# Nanobody substitutions against an ABM domain-containing protein

The target, an ABM domain-containing protein from Gammaproteobacteria: MSYQLLVEFNVKPEKLADFVEIMQGAKSAIAGAAGCNGVQVLVSEDQPNKIVLSEHWATKEQHEDYAEAMRASGAMDKMAEFLQELPVSETFLIR

The starting nanobody: DVQLQASGGGSVQAGGSLRLSCVASQNISRMLAAGWYRQVPGSQRERVALIFRTSASYAGSVEGRFTISRDNAKNSIYLQMNNLKPEDSAVYYCRALYDRNYWGQGTQVTVSS

Predicted structure:
Amino acid sequence: MSYQLLVEFNVKPEKLADFVEIMQGAKSAIAGAAGCNGVQVLVSEDQPNKIVLSEHWATKEQHEDYAEAMRASGAMDKMAEFLQELPVSETFLIR
Amino acid sequence: DVQLQASGGGSVQAGGSLRLSCVASQNISRMLAAGWYRQVPGSQRERVALIFRTSASYAGSVEGRFTISRDNAKNSIYLQMNNLKPEDSAVYYCRALYDRNYWGQGTQVTVSS
């Protein structure tokens, strides 16, 4: 059963432009990962510091493998300087 | 699913210190990030601190006084609170991000002048 993930970021205003560029890199990396069927970077029209990364995975396990690689690489460590809030993640099954 | 148990609150006089602990039911080596939030009655929860693997950031009102840390061996996230002020009085909640977000139950911190 395919797996949809939405990750919401609340970005410090002075860091927004740099964060959007980081998200383009994340989008490319996710798109190349085994099991990814789609990824989008969404910018809220009403809340300019709100960025949503929408990820579509063939399986939950393939997303978990990608997430573990990201944790091990340390790529996420730079996120603290950009964010006002802990990222908010919600997962969905696609029926 | 993940359960988070926050503890370590209590009453202290201004200038005092407290250390909050948040113990997770799942291995925090699988955790992407965590944070501490606080809430006074009638207000929204506000971010106090957040941490990824090693990097951390803080609300301006607590920077230099509070330190967030994590200990994978003890499956715990900590908030060391030094030089406490009456305005730090609140219920403190830990929050963890694994595949999704989880909240801990609150622990009360009361700072008297």

The site joins a helical surface, including target Arg71, Met76 and Asp77, to a loop and strand running from target Leu83 to Ser89. The binder's CDR1 and CDR2 loops face the helical part, CDR2 and the framework meet the target loop, and CDR3 follows the strand. Numbering is sequential along each chain, with no antibody scheme applied. Every structure and outcome here is a computed prediction, with no measurement behind it.

1. Does changing binder methionine 31 to threonine weaken predicted binding? Yes, greatly. This CDR1 methionine only grazes target Arg71, yet with threonine, which makes no steady contact, the nanobody docks differently. Methionine may help shape its own loop. The starting sequence remains the working design.

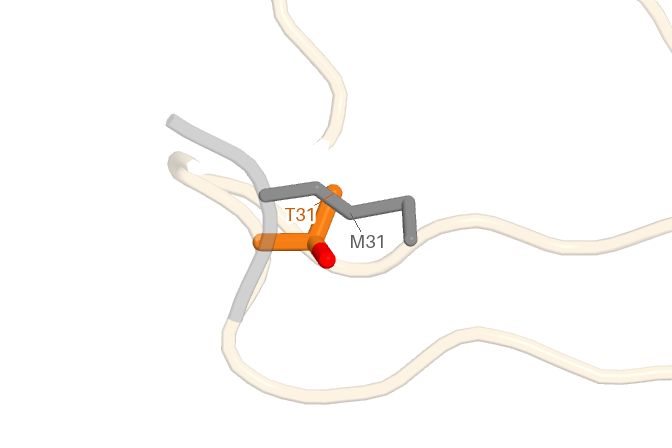
Methionine 31 to threonine, with the old binder laid onto the new pose, old side chain gray and new orange; target residues, blue in close-ups, are too distant to appear. Dashes in these pictures mark polar contacts in a single prediction; a bond that most other predictions lack is treated as absent in the text.

2. Up, down or flat: where does predicted binding go with binder serine 55 to lysine? Up, and we keep it. Serine hardly reaches target Asp77 and Ala80, whereas lysine lies against both and makes a backbone hydrogen bond to Asp77. Binder Ser29 also gains a backbone hydrogen bond to target Arg71. These gains seem to outweigh a lost salt bridge between binder Arg53 and target Asp77.

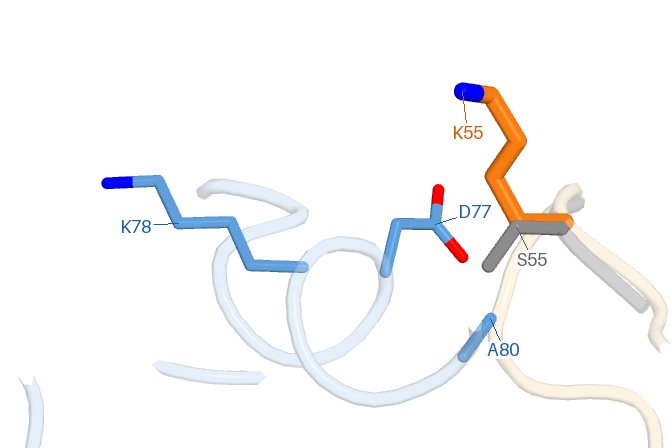
Serine 55 to lysine, beside target Asp77, Lys78 and Ala80.

3. Would you call binder alanine 33 to phenylalanine beneficial, detrimental or neutral? Strongly detrimental, by prediction. Alanine lightly touches target Leu86, and the variant cannot be placed reliably. There may be no room for a ring here, and alanine stays.

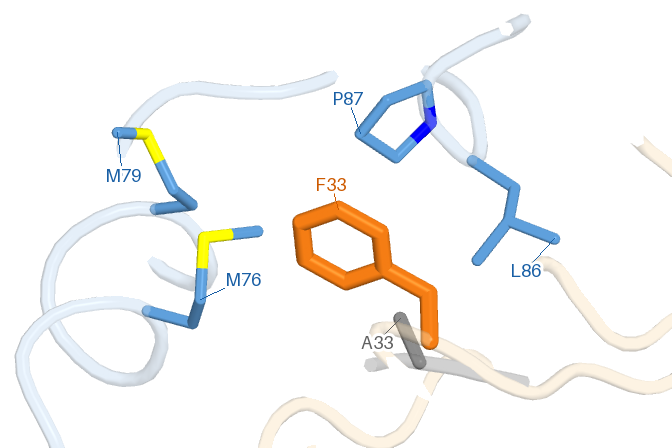
Alanine 33 to phenylalanine, laid onto the earlier pose near target Met76, Met79, Leu86 and Pro87.

4. Is the binder predicted to be better with leucine 50 to phenylalanine and lysine 55 to histidine? Yes, and both join the working design. Phenylalanine keeps leucine's contacts with target Glu85 and Leu86 while spreading onto Ala80, Leu83 and Gln84, as a broad ring can. Histidine gives up the backbone hydrogen bond to target Asp77 and the contact with Ala80, but meets target Lys78 and hydrogen-bonds to Glu81. Binder Arg30 also gains a salt bridge to target Glu64. We cannot divide the credit between the substitutions.

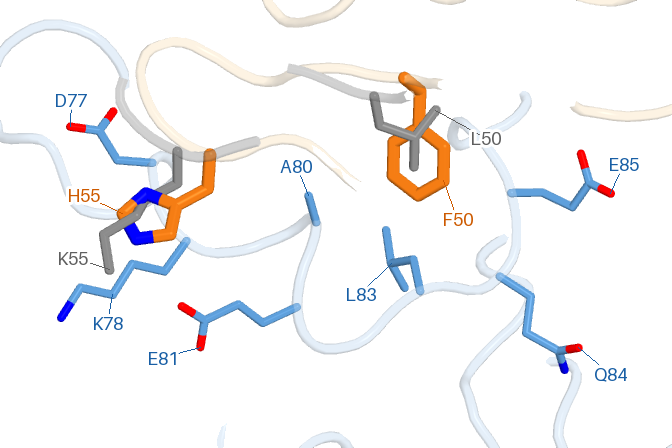
Leucine 50 to phenylalanine and lysine 55 to histidine, with target residues including Asp77, Glu81, Leu83 and Glu85.

5. Do binder arginine 30 to tryptophan and phenylalanine 52 to leucine weaken predicted binding? Yes, severely, so neither is kept. The arginine pairs with target Glu64, and the ring rests among target Asp77, Met79, Ala80, Leu83 and Pro87. The variant has no dependable pose, and either loss could be responsible.

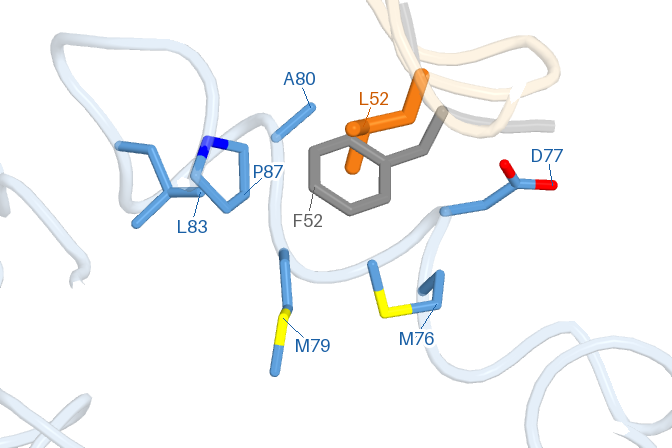
Phenylalanine 52 to leucine, among target Met79, Ala80, Leu83 and Pro87.

6. Is predicted binding up, down or flat after binder leucine 32 to tryptophan? Up. Leucine leans on target Met76 alone, while tryptophan also covers target Ala67, Met70 and Arg71. Its large indole probably buries more of this partly greasy helical surface. Binder Thr54 gains a hydrogen bond to the backbone of target Asp77 as well. The working design now carries Trp32, Phe50 and His55.

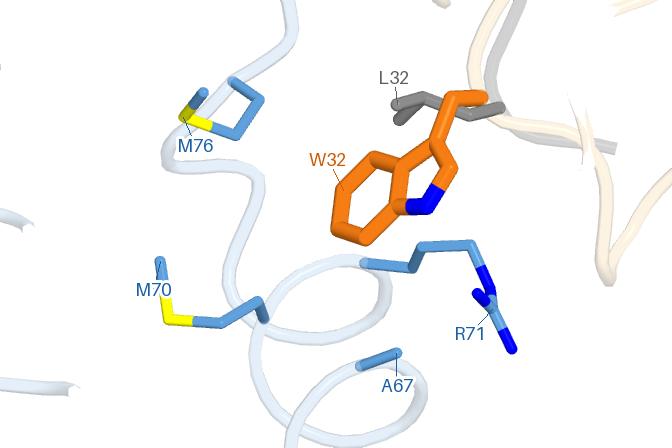
Leucine 32 to tryptophan, against target Ala67, Met70, Arg71 and Met76.

7. Beneficial, detrimental or neutral: which fits binder leucine 97 to tyrosine? The prediction is strongly detrimental. Tyrosine keeps the contact with target Pro87 and adds a hydrogen bond to target Ser89, but binder Ser29 and Thr54 lose their hydrogen bonds to the helical region. Fitting the ring may shift the wider interface, and we retain leucine.

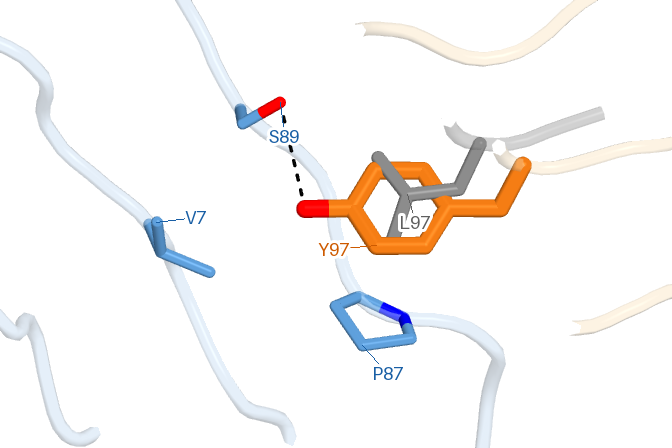
Leucine 97 to tyrosine, near target Val7, Pro87 and Ser89.

8. Does phenylalanine 52 to methionine give a better predicted binder? No, a far worse one, and we discard it. Methionine still meets target Met79, Ala80 and Pro87 but loses Leu83, while binder Phe50 lets go of target Gln84. A flexible chain apparently fills this hydrophobic patch less well than a flat ring.

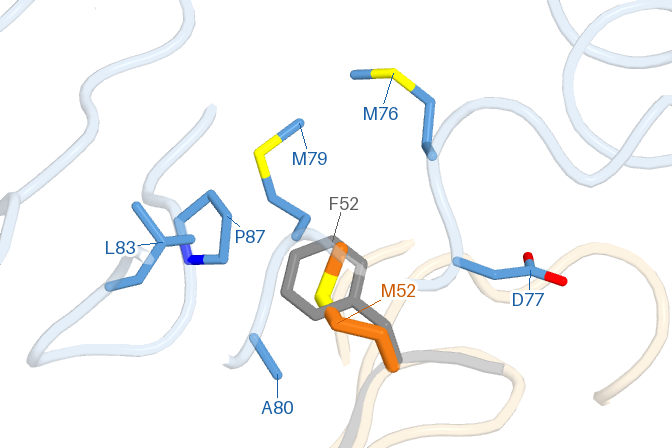
Phenylalanine 52 to methionine, among target Met79, Ala80, Leu83 and Pro87.

9. Does binder asparagine 101 to tyrosine weaken modelled binding? Yes, greatly, so asparagine stays. It hydrogen-bonds to the backbone of target Pro87 and Ser89 and rests against Val88. A compact amide suits an exposed strand edge, and tyrosine probably cannot copy that geometry, though the variant's pose is too uncertain to tell.

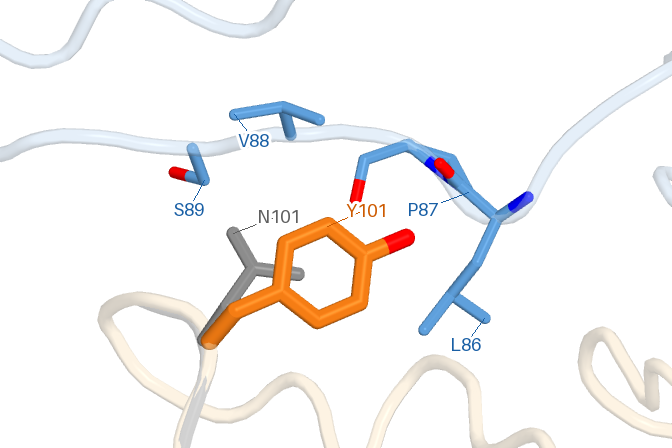
Asparagine 101 to tyrosine, laid onto the earlier pose beside target Leu86 through Ser89.

10. Up, down or flat for binder alanine 33 to leucine with serine 57 to methionine? Far down in the prediction, and both are dropped. The alanine brushes target Leu86, and the serine brushes target Lys12, Ala80 and Leu83. With the larger residues, no reliable pose emerges. Crowding at binder position 33 would agree with step 3, but this step does not isolate it.

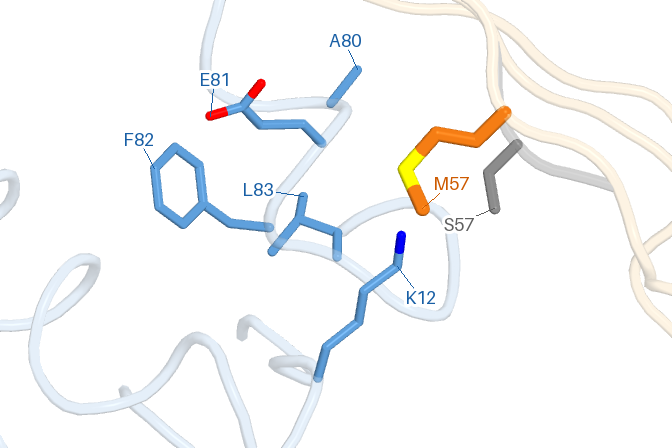
Serine 57 to methionine, near target Lys12, Ala80 and Leu83.

11. Is binder arginine 95 to serine beneficial, detrimental or neutral? Neutral, with predicted binding about the same. Serine gives up most of arginine's contact with target Leu86, while binder Tyr37 regains a hydrogen bond to that residue's backbone, perhaps compensating. The working design keeps arginine.

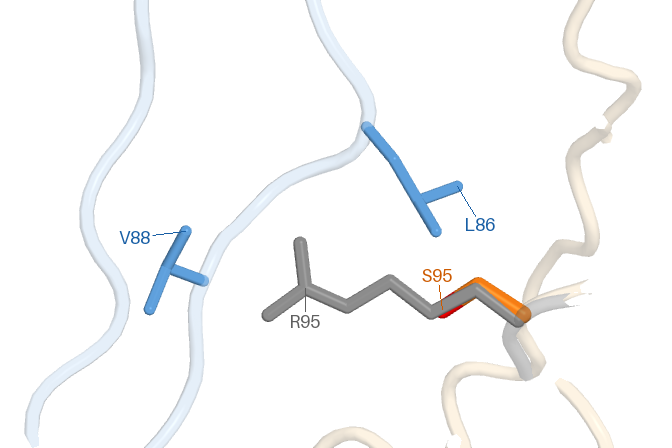
Arginine 95 to serine, beside target Leu86 and Val88.

12. Should we expect a better binder from phenylalanine 52 to methionine with asparagine 101 to glutamine? No, it is predicted to be far worse and is set aside. Methionine touches target Asp77 and Ala80, abandoning Met79, Leu83 and Pro87. The longer amide keeps the hydrogen bond to the backbone of target Ser89 but loses the one to Pro87. Since methionine alone is already costly, glutamine's share is unknown.

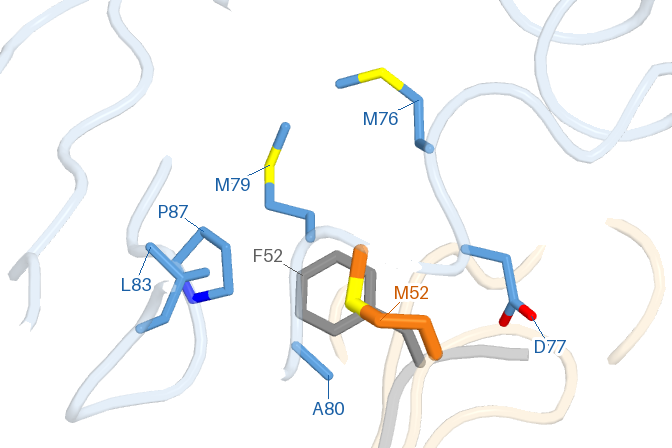
Phenylalanine 52 to methionine, with target Asp77, Met79, Ala80 and Leu83.

13. Does predicted binding weaken with binder arginine 30 to glycine and phenylalanine 52 to methionine? Yes, sharply. Glycine cannot form the salt bridge to target Glu64 and only skims target Arg71, while methionine again loses target Met79, Leu83 and Pro87. Both may contribute, and neither goes forward.

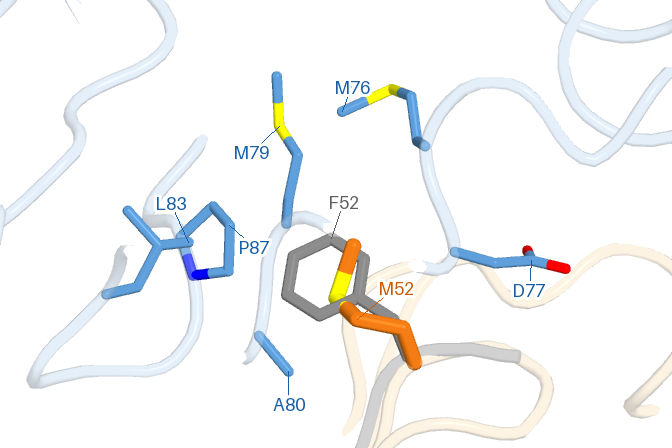
Phenylalanine 52 to methionine, near target Asp77, Ala80, Leu83 and Pro87.

14. Does predicted binding rise, fall or hold with binder methionine 31 to tryptophan and arginine 100 to asparagine? It falls a long way, and we drop the pair. The methionine scarcely meets target Arg71, and the arginine sits near the like charge of target Lys60. The variant cannot be docked with confidence, and those earlier contacts do not explain why.

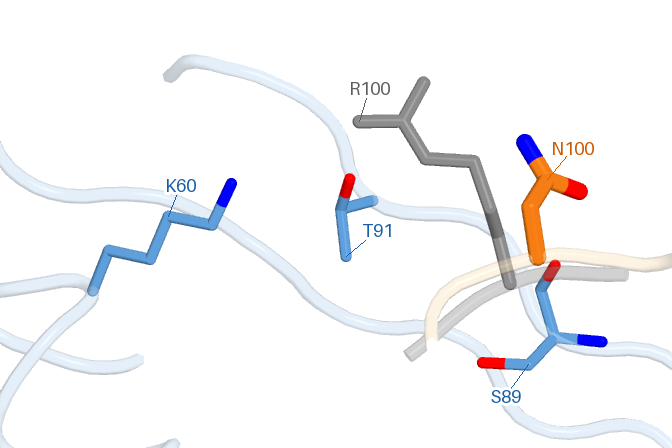
Arginine 100 to asparagine, near target Lys60, Ser89 and Thr91.

15. Which word suits binder arginine 100 to histidine: beneficial, detrimental or neutral? Detrimental, by a wide predicted margin. Histidine removes the like-charge pairing with target Lys60, contacts Glu90 and hydrogen-bonds to Thr91. However, binder Arg30 loses its salt bridge, Thr54 its hydrogen bond and Asp99 its contact with target Thr91. Those losses may outweigh the local gain, and arginine remains.

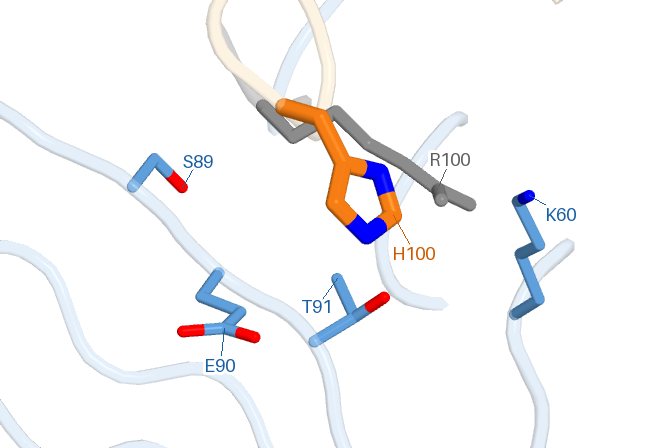
Arginine 100 to histidine, with target Lys60, Ser89, Glu90 and Thr91.

16. Is the arginine 30 to methionine variant predicted to be the better binder? No, it is worse, and we leave it behind. Arginine makes a salt bridge to target Glu64 and a backbone hydrogen bond to target Arg71, while methionine merely grazes both. A long side chain without the charge seems insufficient.

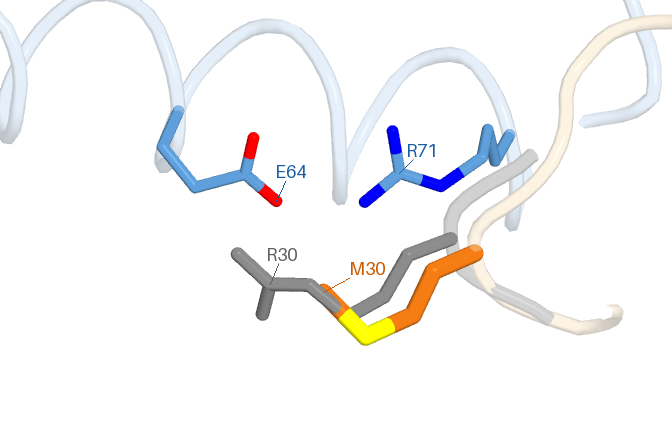
Arginine 30 to methionine, beside target Glu64 and Arg71.

17. Does binder phenylalanine 52 to isoleucine weaken predicted binding? Yes, greatly, so the ring stays. Isoleucine retains target Met79, Ala80 and Pro87 but misses Leu83, and binder Trp32 slips off target Ala67 and Met70. As with methionine, hydrophobicity alone appears not to replace the ring's shape and reach.

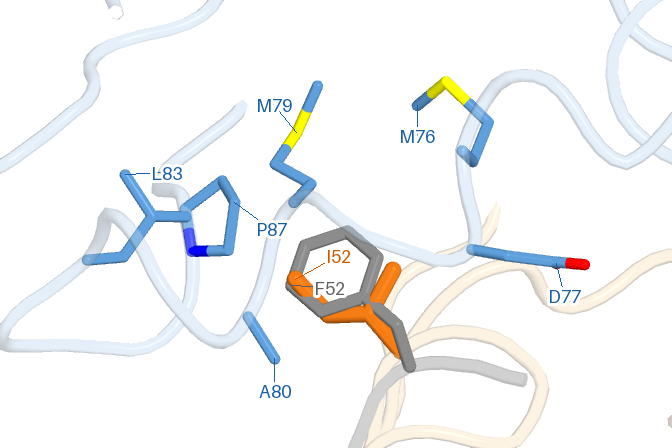
Phenylalanine 52 to isoleucine, among target Met79, Ala80, Leu83 and Pro87.

18. Up, down or flat after binder alanine 34 to valine and phenylalanine 50 to arginine? Predicted binding goes far down, and neither is adopted. The alanine just reaches target Leu86, while the ring covers target Ala80 and Leu83 through Leu86. The variant has no trustworthy pose. Burying a charge or crowding in a valine could each be the cause.

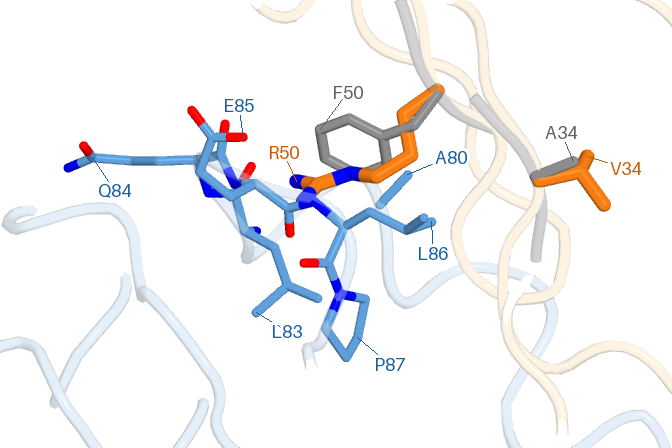
Phenylalanine 50 to arginine and alanine 34 to valine, laid onto the earlier pose near target Ala80 and Leu83 through Pro87.

The best design overall carries leucine 32 to tryptophan, leucine 50 to phenylalanine and serine 55 to histidine, the last by way of lysine. It is predicted to bind far better than the start, with a confidently modelled interface.

Its sequence: DVQLQASGGGSVQAGGSLRLSCVASQNISRMWAAGWYRQVPGSQRERVAFIFRTHASYAGSVEGRFTISRDNAKNSIYLQMNNLKPEDSAVYYCRALYDRNYWGQGTQVTVSS

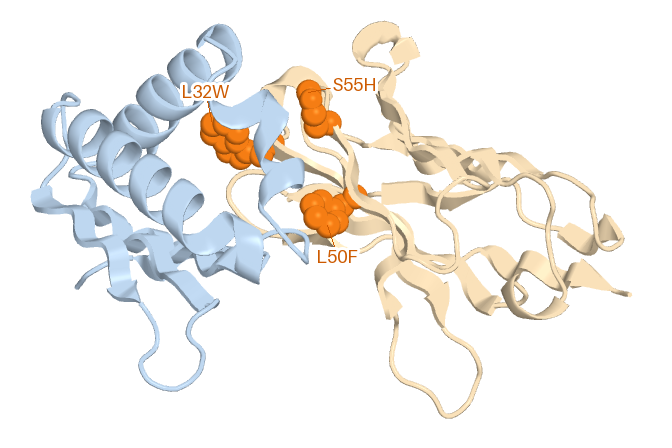
The final complex, with the target pale blue, the binder pale orange and side chains that differ from the start as orange spheres.

So what does this target want? The predictions favor aromatic binder residues over its hydrophobic surfaces: Trp32 on the helical patch around target Met70 and Met76, Phe50 along the target loop, and Phe52 among target Met79, Leu83 and Pro87. Around these they favor matched polar partners, with binder Arg30 facing target Glu64, binder His55 meeting target Glu81, and the short amide of binder Asn101 bonding to the target backbone. The support for binder Phe50 and His55 comes as a pair.

On the binder, the predictions argue against nonaromatic replacements at 52, bulk at 33 and loss of charge at 30. They also favor leaving Met31, Leu97 and Arg100 alone despite their modest contacts, whereas position 95 tolerates serine. A new local hydrogen bond is a poor guide to predicted binding when contacts elsewhere come apart.